The target is a DUF1795 domain-containing protein from Alteromonas.

Target sequence: MMLRFMWCAVLLVLSQSASAYDFGSGDIKVPEGFEGPVMKAPSEAFSAVGFTRRHDDSDKSTLLQLTVFTPPNGIPELNQARQIAFSKQYLMQFLEGVKRRRDNFSTSAIETVSIDGVPAVRISWNGRSTENNVELYGEMYCMIYQQQLLSFHVQDFTDLDAAGYEAARSAVMAIAFD

Starting minibinder: NDEDIFLDPLVDFLLAFFSDDDDDDVANASPEFKAFLKSMRSYRPKFKKFIRKEGKNTNLYKLLD

This is the structural model for those sequences.
Amino acid sequence: MMLRFMWCAVLLVLSQSASAYDFGSGDIKVPEGFEGPVMKAPSEAFSAVGFTRRHDDSDKSTLLQLTVFTPPNGIPELNQARQIAFSKQYLMQFLEGVKRRRDNFSTSAIETVSIDGVPAVRISWNGRSTENNVELYGEMYCMIYQQQLLSFHVQDFTDLDAAGYEAARSAVMAIAFD
Amino acid sequence: NDEDIFLDPLVDFLLAFFSDDDDDDVANASPEFKAFLKSMRSYRPKFKKFIRKEGKNTNLYKLLD
């Protein structure tokens, strides 16, 4: 009887943790409380998926965004140092888009990190939305894997609790590649 | 009244690919990244169409002006 209940508990835990999202070249375990996927494809080569977690008693949400770009002509074969440099330039391109609509925009230094043994670059940022003056912050990751350019972006509101933001950051760092 | 919080940062990113190569950061880019950016110009019409379609209820299409 106890063994049967232990098996049921194991199965329930596995089913409750099975919110993995497959983005093609890997998967991410979407944290509890995040809703999605919301999928967009601006072109045949570029897809994006978003997950959001609403803050208590608020219309504001923590954002987790993934993008996959598959260049039709591929990415040149680059050694690791040049892959990191390419990823940094791609990261700066993303950051330029975020910066365009933020006042008092500031960033950390760019860091090189490893996600499932694959080199990535990341940066954190802060800024005030020019649209509604709310204070926002985020962290962006960029990397090359299997001829794809990947980006991961987590964004939240500076004056709200960071639980969703930290859960999403942990989920990015725990991505498993195929 | 916007329900699609996801669209704002995606549109911001897409707009970054509409710049011609005049920024100092782009000027310091590697040859392979410069070639990549030039190839991305062929996607500008599709990105504009996406922004007009997905952003019509949120005024995000006005960012194309």

Every structure and effect described here comes from a computer prediction of the interface, not from measurement.

We begin with F6V and F33L, which together should make binding weaker. In the binder's first helix, Phe6 spreads across target strand residues including Val38, Lys40, Gly50, Leu63 and Gln65; valine reaches only Val38 and Gly50. In the third helix, leucine keeps Phe33's contacts with the target's Phe86 and Gln89 but loses Tyr90. Both mutations shrink a hydrophobic contact, so either could be responsible. The starting sequence remains our working design.

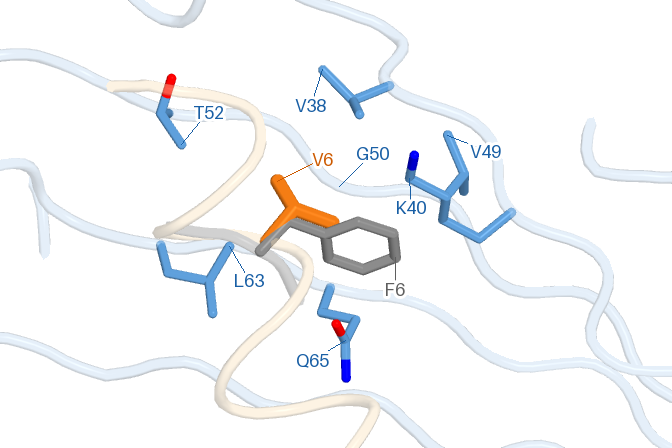
F6V near target Val38, Gly50 and Leu63, with the old side chain gray, the new one orange and target residues blue. Here and below, any dashes link polar atoms that lie close in one sampled model; the text follows the consensus of the predictions, so the two can differ.

Round two brings F13D and F36V. Predicted outcome: a gain of affinity. In the first helix, Asp13 gives up the ring's contacts with target Phe46 and Tyr90, keeps Phe94, and forms a hydrogen bond to Gln65. In the third, Val36 keeps target Phe69 and Phe86, trading Tyr90 and Leu149 for Pro71. Meanwhile the binder's Phe17 reaches target Phe94, and its Met40 reaches target Phe46. Removing bulk may let the neighbors settle in, though we cannot credit either mutation alone. Both enter the working design.

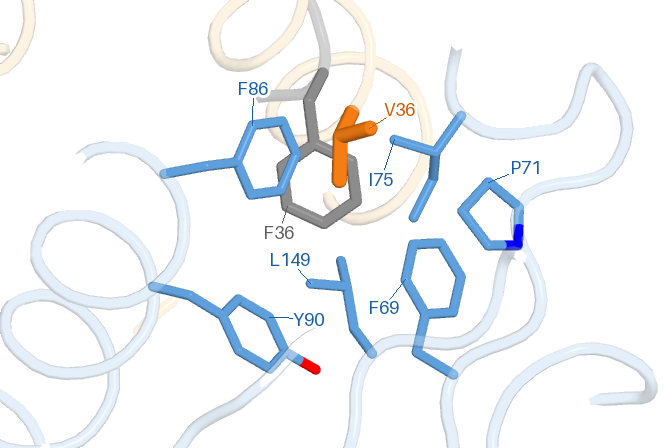
F36V beside target Phe69, Pro71, Phe86 and Tyr90.

For F6N with F17Y, the model expects binding to fall sharply. In the working design, Phe6 rests on target Val38 and Gly50, and Phe17 on Tyr90, Gln93 and Phe94. The variant cannot be placed reliably, so we have no new contacts to read. Putting an amide or a hydroxyl into these packed sites may be costly, but that is an inference. We keep neither.

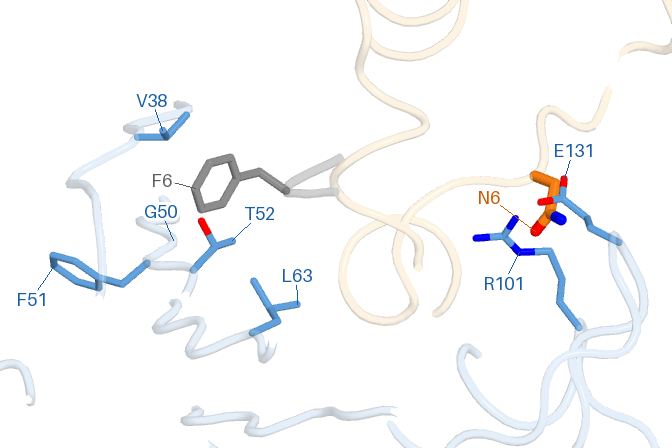
F6N, laid onto the earlier design's pose, near target Val38, Gly50 and Leu63.

Adding D8S and P9A to the first helix should make binding tighter. Asp8 forms a salt bridge with the target's Arg101 but also sits near the negatively charged Glu131. Serine keeps the backbone hydrogen bond to Arg101 and swaps the salt bridge for another hydrogen bond, plausibly avoiding the repulsion. Pro9 leans on target Leu63, whereas alanine, generally more comfortable in a helix, only grazes Leu63, Gln65 and Gln155. The binder's Ile5 also gains target Phe157. We carry both mutations forward.

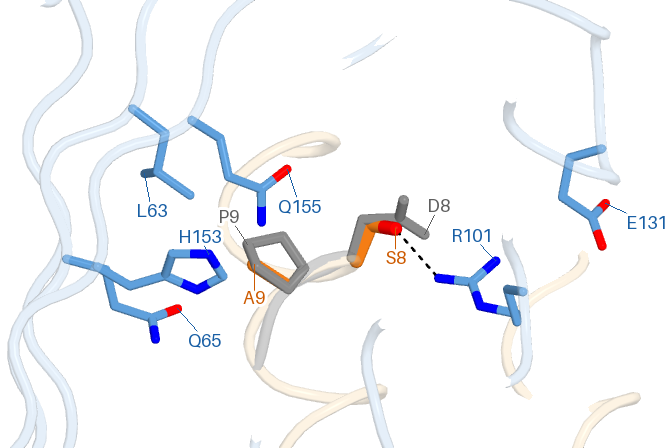
P9A and D8S near target Leu63, Gln65, Arg101 and Glu131.

Round five tries S19D and S39V. The prediction: essentially no change in affinity. Binder position 19 lies in a loop and makes no lasting contact as either serine or aspartate. Position 39, in the third helix, merely brushes target Phe69 and Pro72 before and after. Such peripheral sites seem to matter little, and the working design stays as it is.

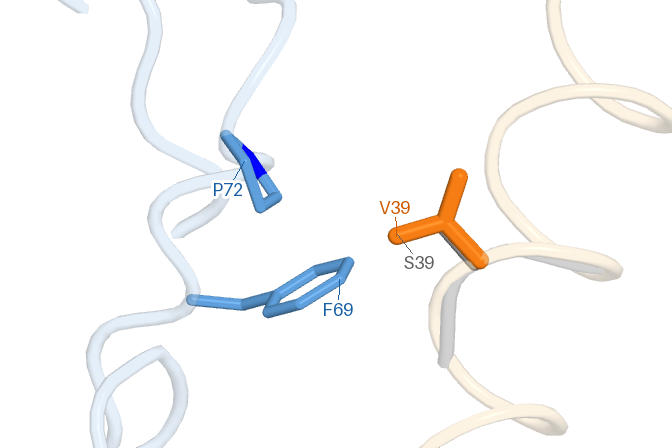
S39V beside target Phe69 and Pro72.

With A9P and D12F, the model expects binding to drop steeply. The restored proline packs against target Leu63 and Arg101. Next along that face of the helix, Asp12 had touched target Gly97 and formed salt bridges with Arg101 and Arg102; phenylalanine simply lies against Arg101. The binder's Ser8 also loses a hydrogen bond to that arginine. Leaving these positive charges without their acidic partner is a likely cost, although the proline may contribute. We discard the pair.

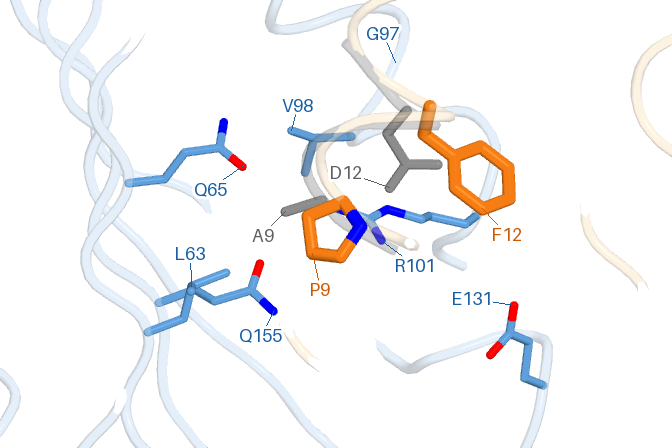
D12F and A9P near target Leu63, Gly97 and Arg101.

Introducing D25G and F33I should weaken binding. Asp25, in the binder's second helix, only skims target Gln89, and glycine loses even that. Isoleucine at 33 holds on to target Phe86 but lets go of Gln89 and Tyr90. A short, branched side chain probably cannot cover this stretch of target helix as a ring does, though glycine could also loosen the binder's own helix. Neither is kept.

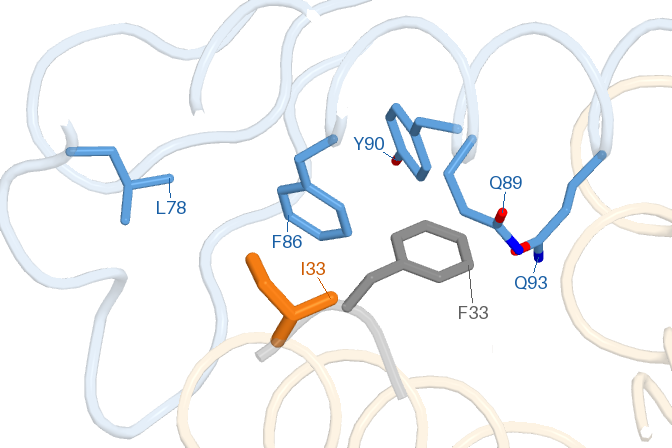
F33I facing target Phe86, Gln89 and Tyr90.

Round eight pairs F33V with E54H. Predicted outcome: a loss of affinity. Valine, like isoleucine, reaches only the target's Phe86. Farther along the third helix, histidine replaces Glu54's salt bridge to target Lys40 with a glancing contact. Packing and charge pairing are lost together, so we cannot divide the blame, and the working design is unchanged.

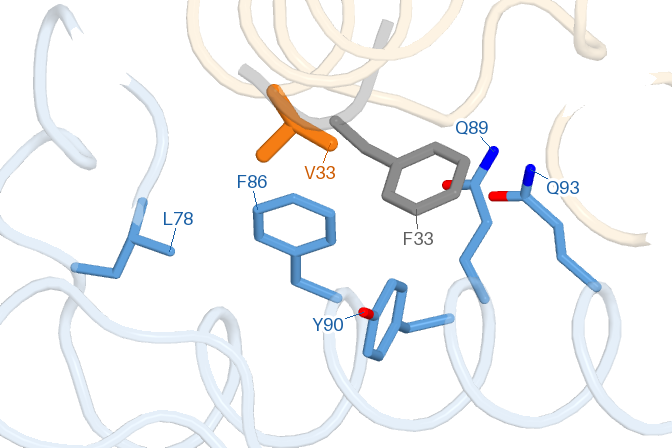
F33V facing target Phe86, Gln89 and Tyr90.

For F17Q and K46I, the model expects binding to fall. Phe17 packs against target Gln93 and Phe94, which the polar, flexible glutamine hardly touches. In the third helix, isoleucine keeps Lys46's contact with target Ser43 but cannot form its salt bridge to Glu44. Either loss could matter on this evidence. We set both mutations aside.

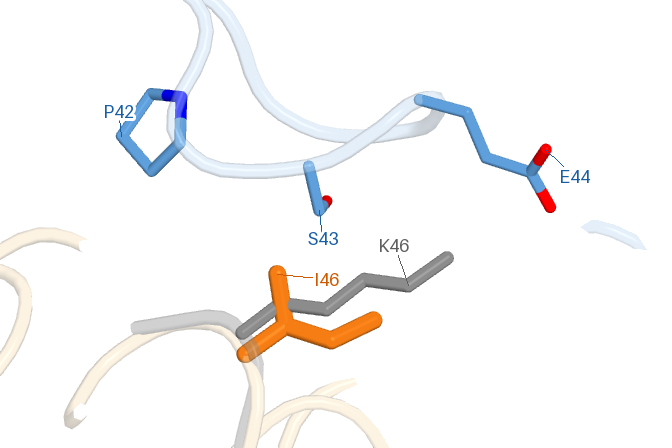
K46I beside target Pro42, Ser43 and Glu44.

Adding D13A and D24E should leave binding about the same. Alanine still touches target Phe94 but drops the hydrogen bond to Gln65, which suggests that this bond contributes little overall. Position 24, in the second helix, has no persistent target contact with either acid. The working design keeps its aspartates.

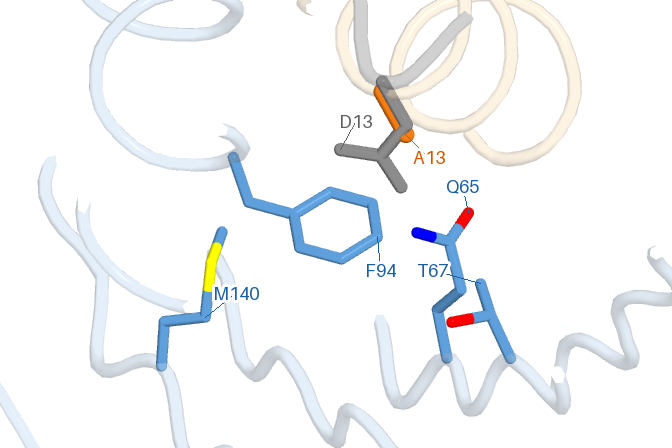
D13A near target Gln65, Thr67 and Phe94.

Round eleven combines A9K and F50V. The prediction: a large loss of affinity. Lysine makes more contact than alanine, packing on target Leu63, Gln65 and His153 and hydrogen bonding to Gln65. In the third helix, valine keeps Phe50's contact with target Pro42 but loses Lys40, and the binder's Leu10 slips off target Pro42 and Ala48. A long, charged side chain may fit poorly at 9, or the ring at 50 may be needed against the target's loop. The new contacts evidently do not compensate, and we keep neither.

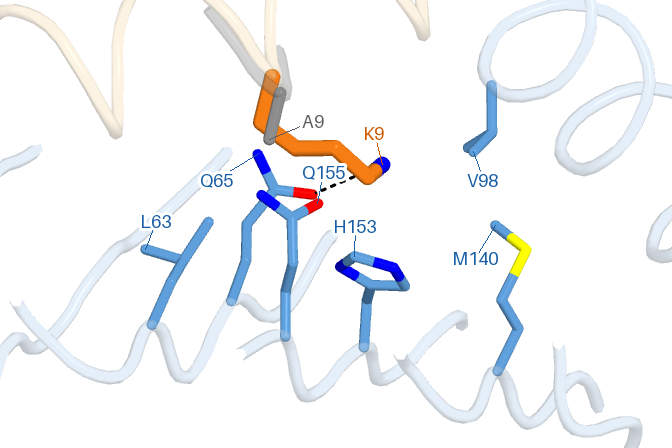
A9K among target Leu63, Gln65 and His153.

For D13F with K46D, the model expects binding to hold roughly steady. Phenylalanine loses the hydrogen bond to target Gln65 but packs against Thr67, Phe94, Val98, Met140 and His153. Aspartate at 46 keeps target Ser43 and loses the salt bridge to Glu44. The effects may cancel, or both may be small. Notice that restoring the original ring at 13 brings no clear penalty here, so its removal may not explain round two. The working design stands.

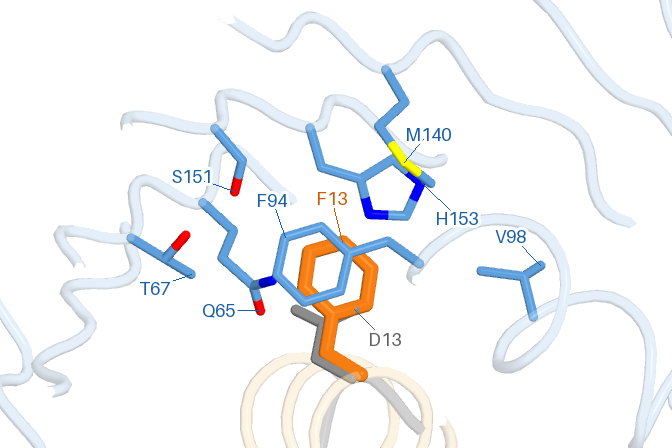
D13F among target Thr67, Phe94, Val98, Met140 and His153.

Combining D13A with K46E should make little difference to binding. Alanine again touches only target Phe94, and glutamate keeps Ser43 without the salt bridge to Glu44. Since D13A gave the same result with a different partner, the binder's Lys46 looks dispensable, even when its charge is reversed. That points to F17Q as the likelier cost in round nine. We carry nothing forward.

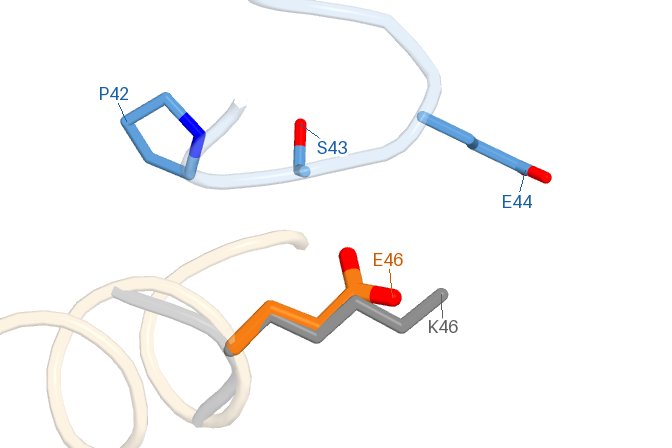
K46E beside target Pro42, Ser43 and Glu44.

Round fourteen introduces D13W and F33W. Predicted outcome: lower affinity. Trp13 exchanges the hydrogen bond to target Gln65 for packing on Phe46 and Tyr90, while keeping Phe94. Trp33 retains target Phe86, Gln89 and Tyr90 and adds Gln93. Elsewhere, however, the binder's Leu10, Phe17 and Leu37 lose target Pro42, Phe94 and Gln93, respectively. The larger rings may be displacing their neighbors, though we cannot tell which is responsible. Both are dropped.

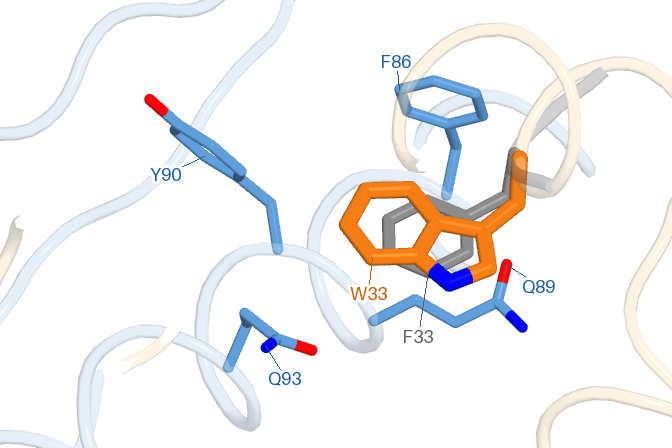
F33W facing target Phe86, Gln89, Tyr90 and Gln93.

With I5L and A16L, both in the first helix, the model expects binding to decline. Leucine at 5 keeps target Leu63 and trades Phe157 for Ser61, but the Phe157 contact also vanished in neutral rounds. Ala16 lightly touches target Gln93, Phe94, Gly97 and Arg100; leucine packs on the first two, while the binder's Phe17 and Leu37 lose contacts with those same residues. Crowding is again a plausible reading. Neither mutation is kept.

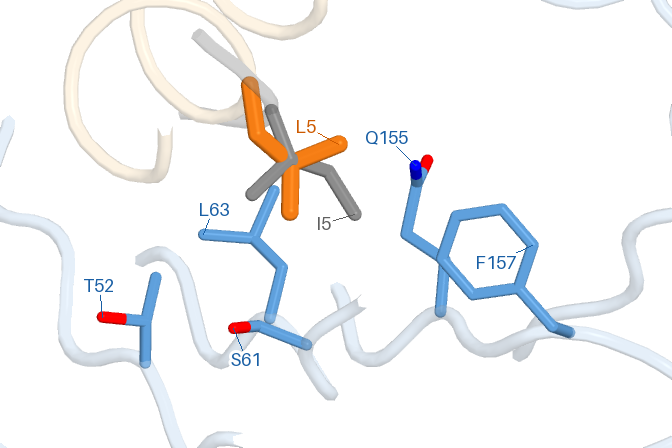
I5L near target Ser61, Leu63 and Phe157.

The best design overall is the one from round four, carrying D8S, P9A, F13D and F36V. It is predicted to bind far better than the start, with a confidently modeled interface.

Final sequence: NDEDIFLSALVDDLLAFFSDDDDDDVANASPEFKAVLKSMRSYRPKFKKFIRKEGKNTNLYKLLD

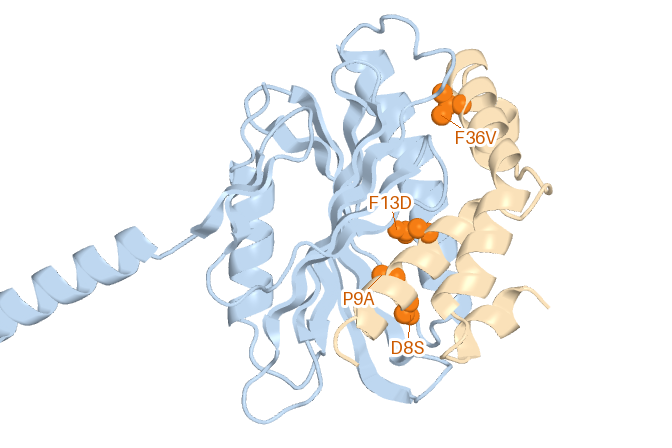
The final complex, with the target pale blue, the binder pale orange and side chains that differ from the start as orange spheres.

So what does this target want? The predictions favor hydrophobic packing from the binder's first and third helices, bearing in mind that every mutation was tested in a pair. They favor phenylalanine at 6 against the target's strands, at 17 against Gln93 and Phe94, at 33 across Phe86, Gln89 and Tyr90, and at 50 against Lys40 and Pro42. Every variant replacing one of these rings scored worse.

Around those rings, the predictions favor modest side chains at binder positions 9, 16 and 36: alanine, alanine and valine. For the polar contacts, they favor aspartate at 12 facing the target's Arg101 and Arg102, neutral serine at 8 where Glu131 lies nearby, and, more tentatively, glutamate at 54 facing Lys40. Binder position 13 tolerates aspartate, alanine or phenylalanine, and 19, 24, 39 and 46 appear forgiving.

What they discourage is shrinking those four rings or making them polar, removing the acid at 12, and adding bulk where neighboring side chains already cover the target, since extra contacts at one position can cost contacts at the next.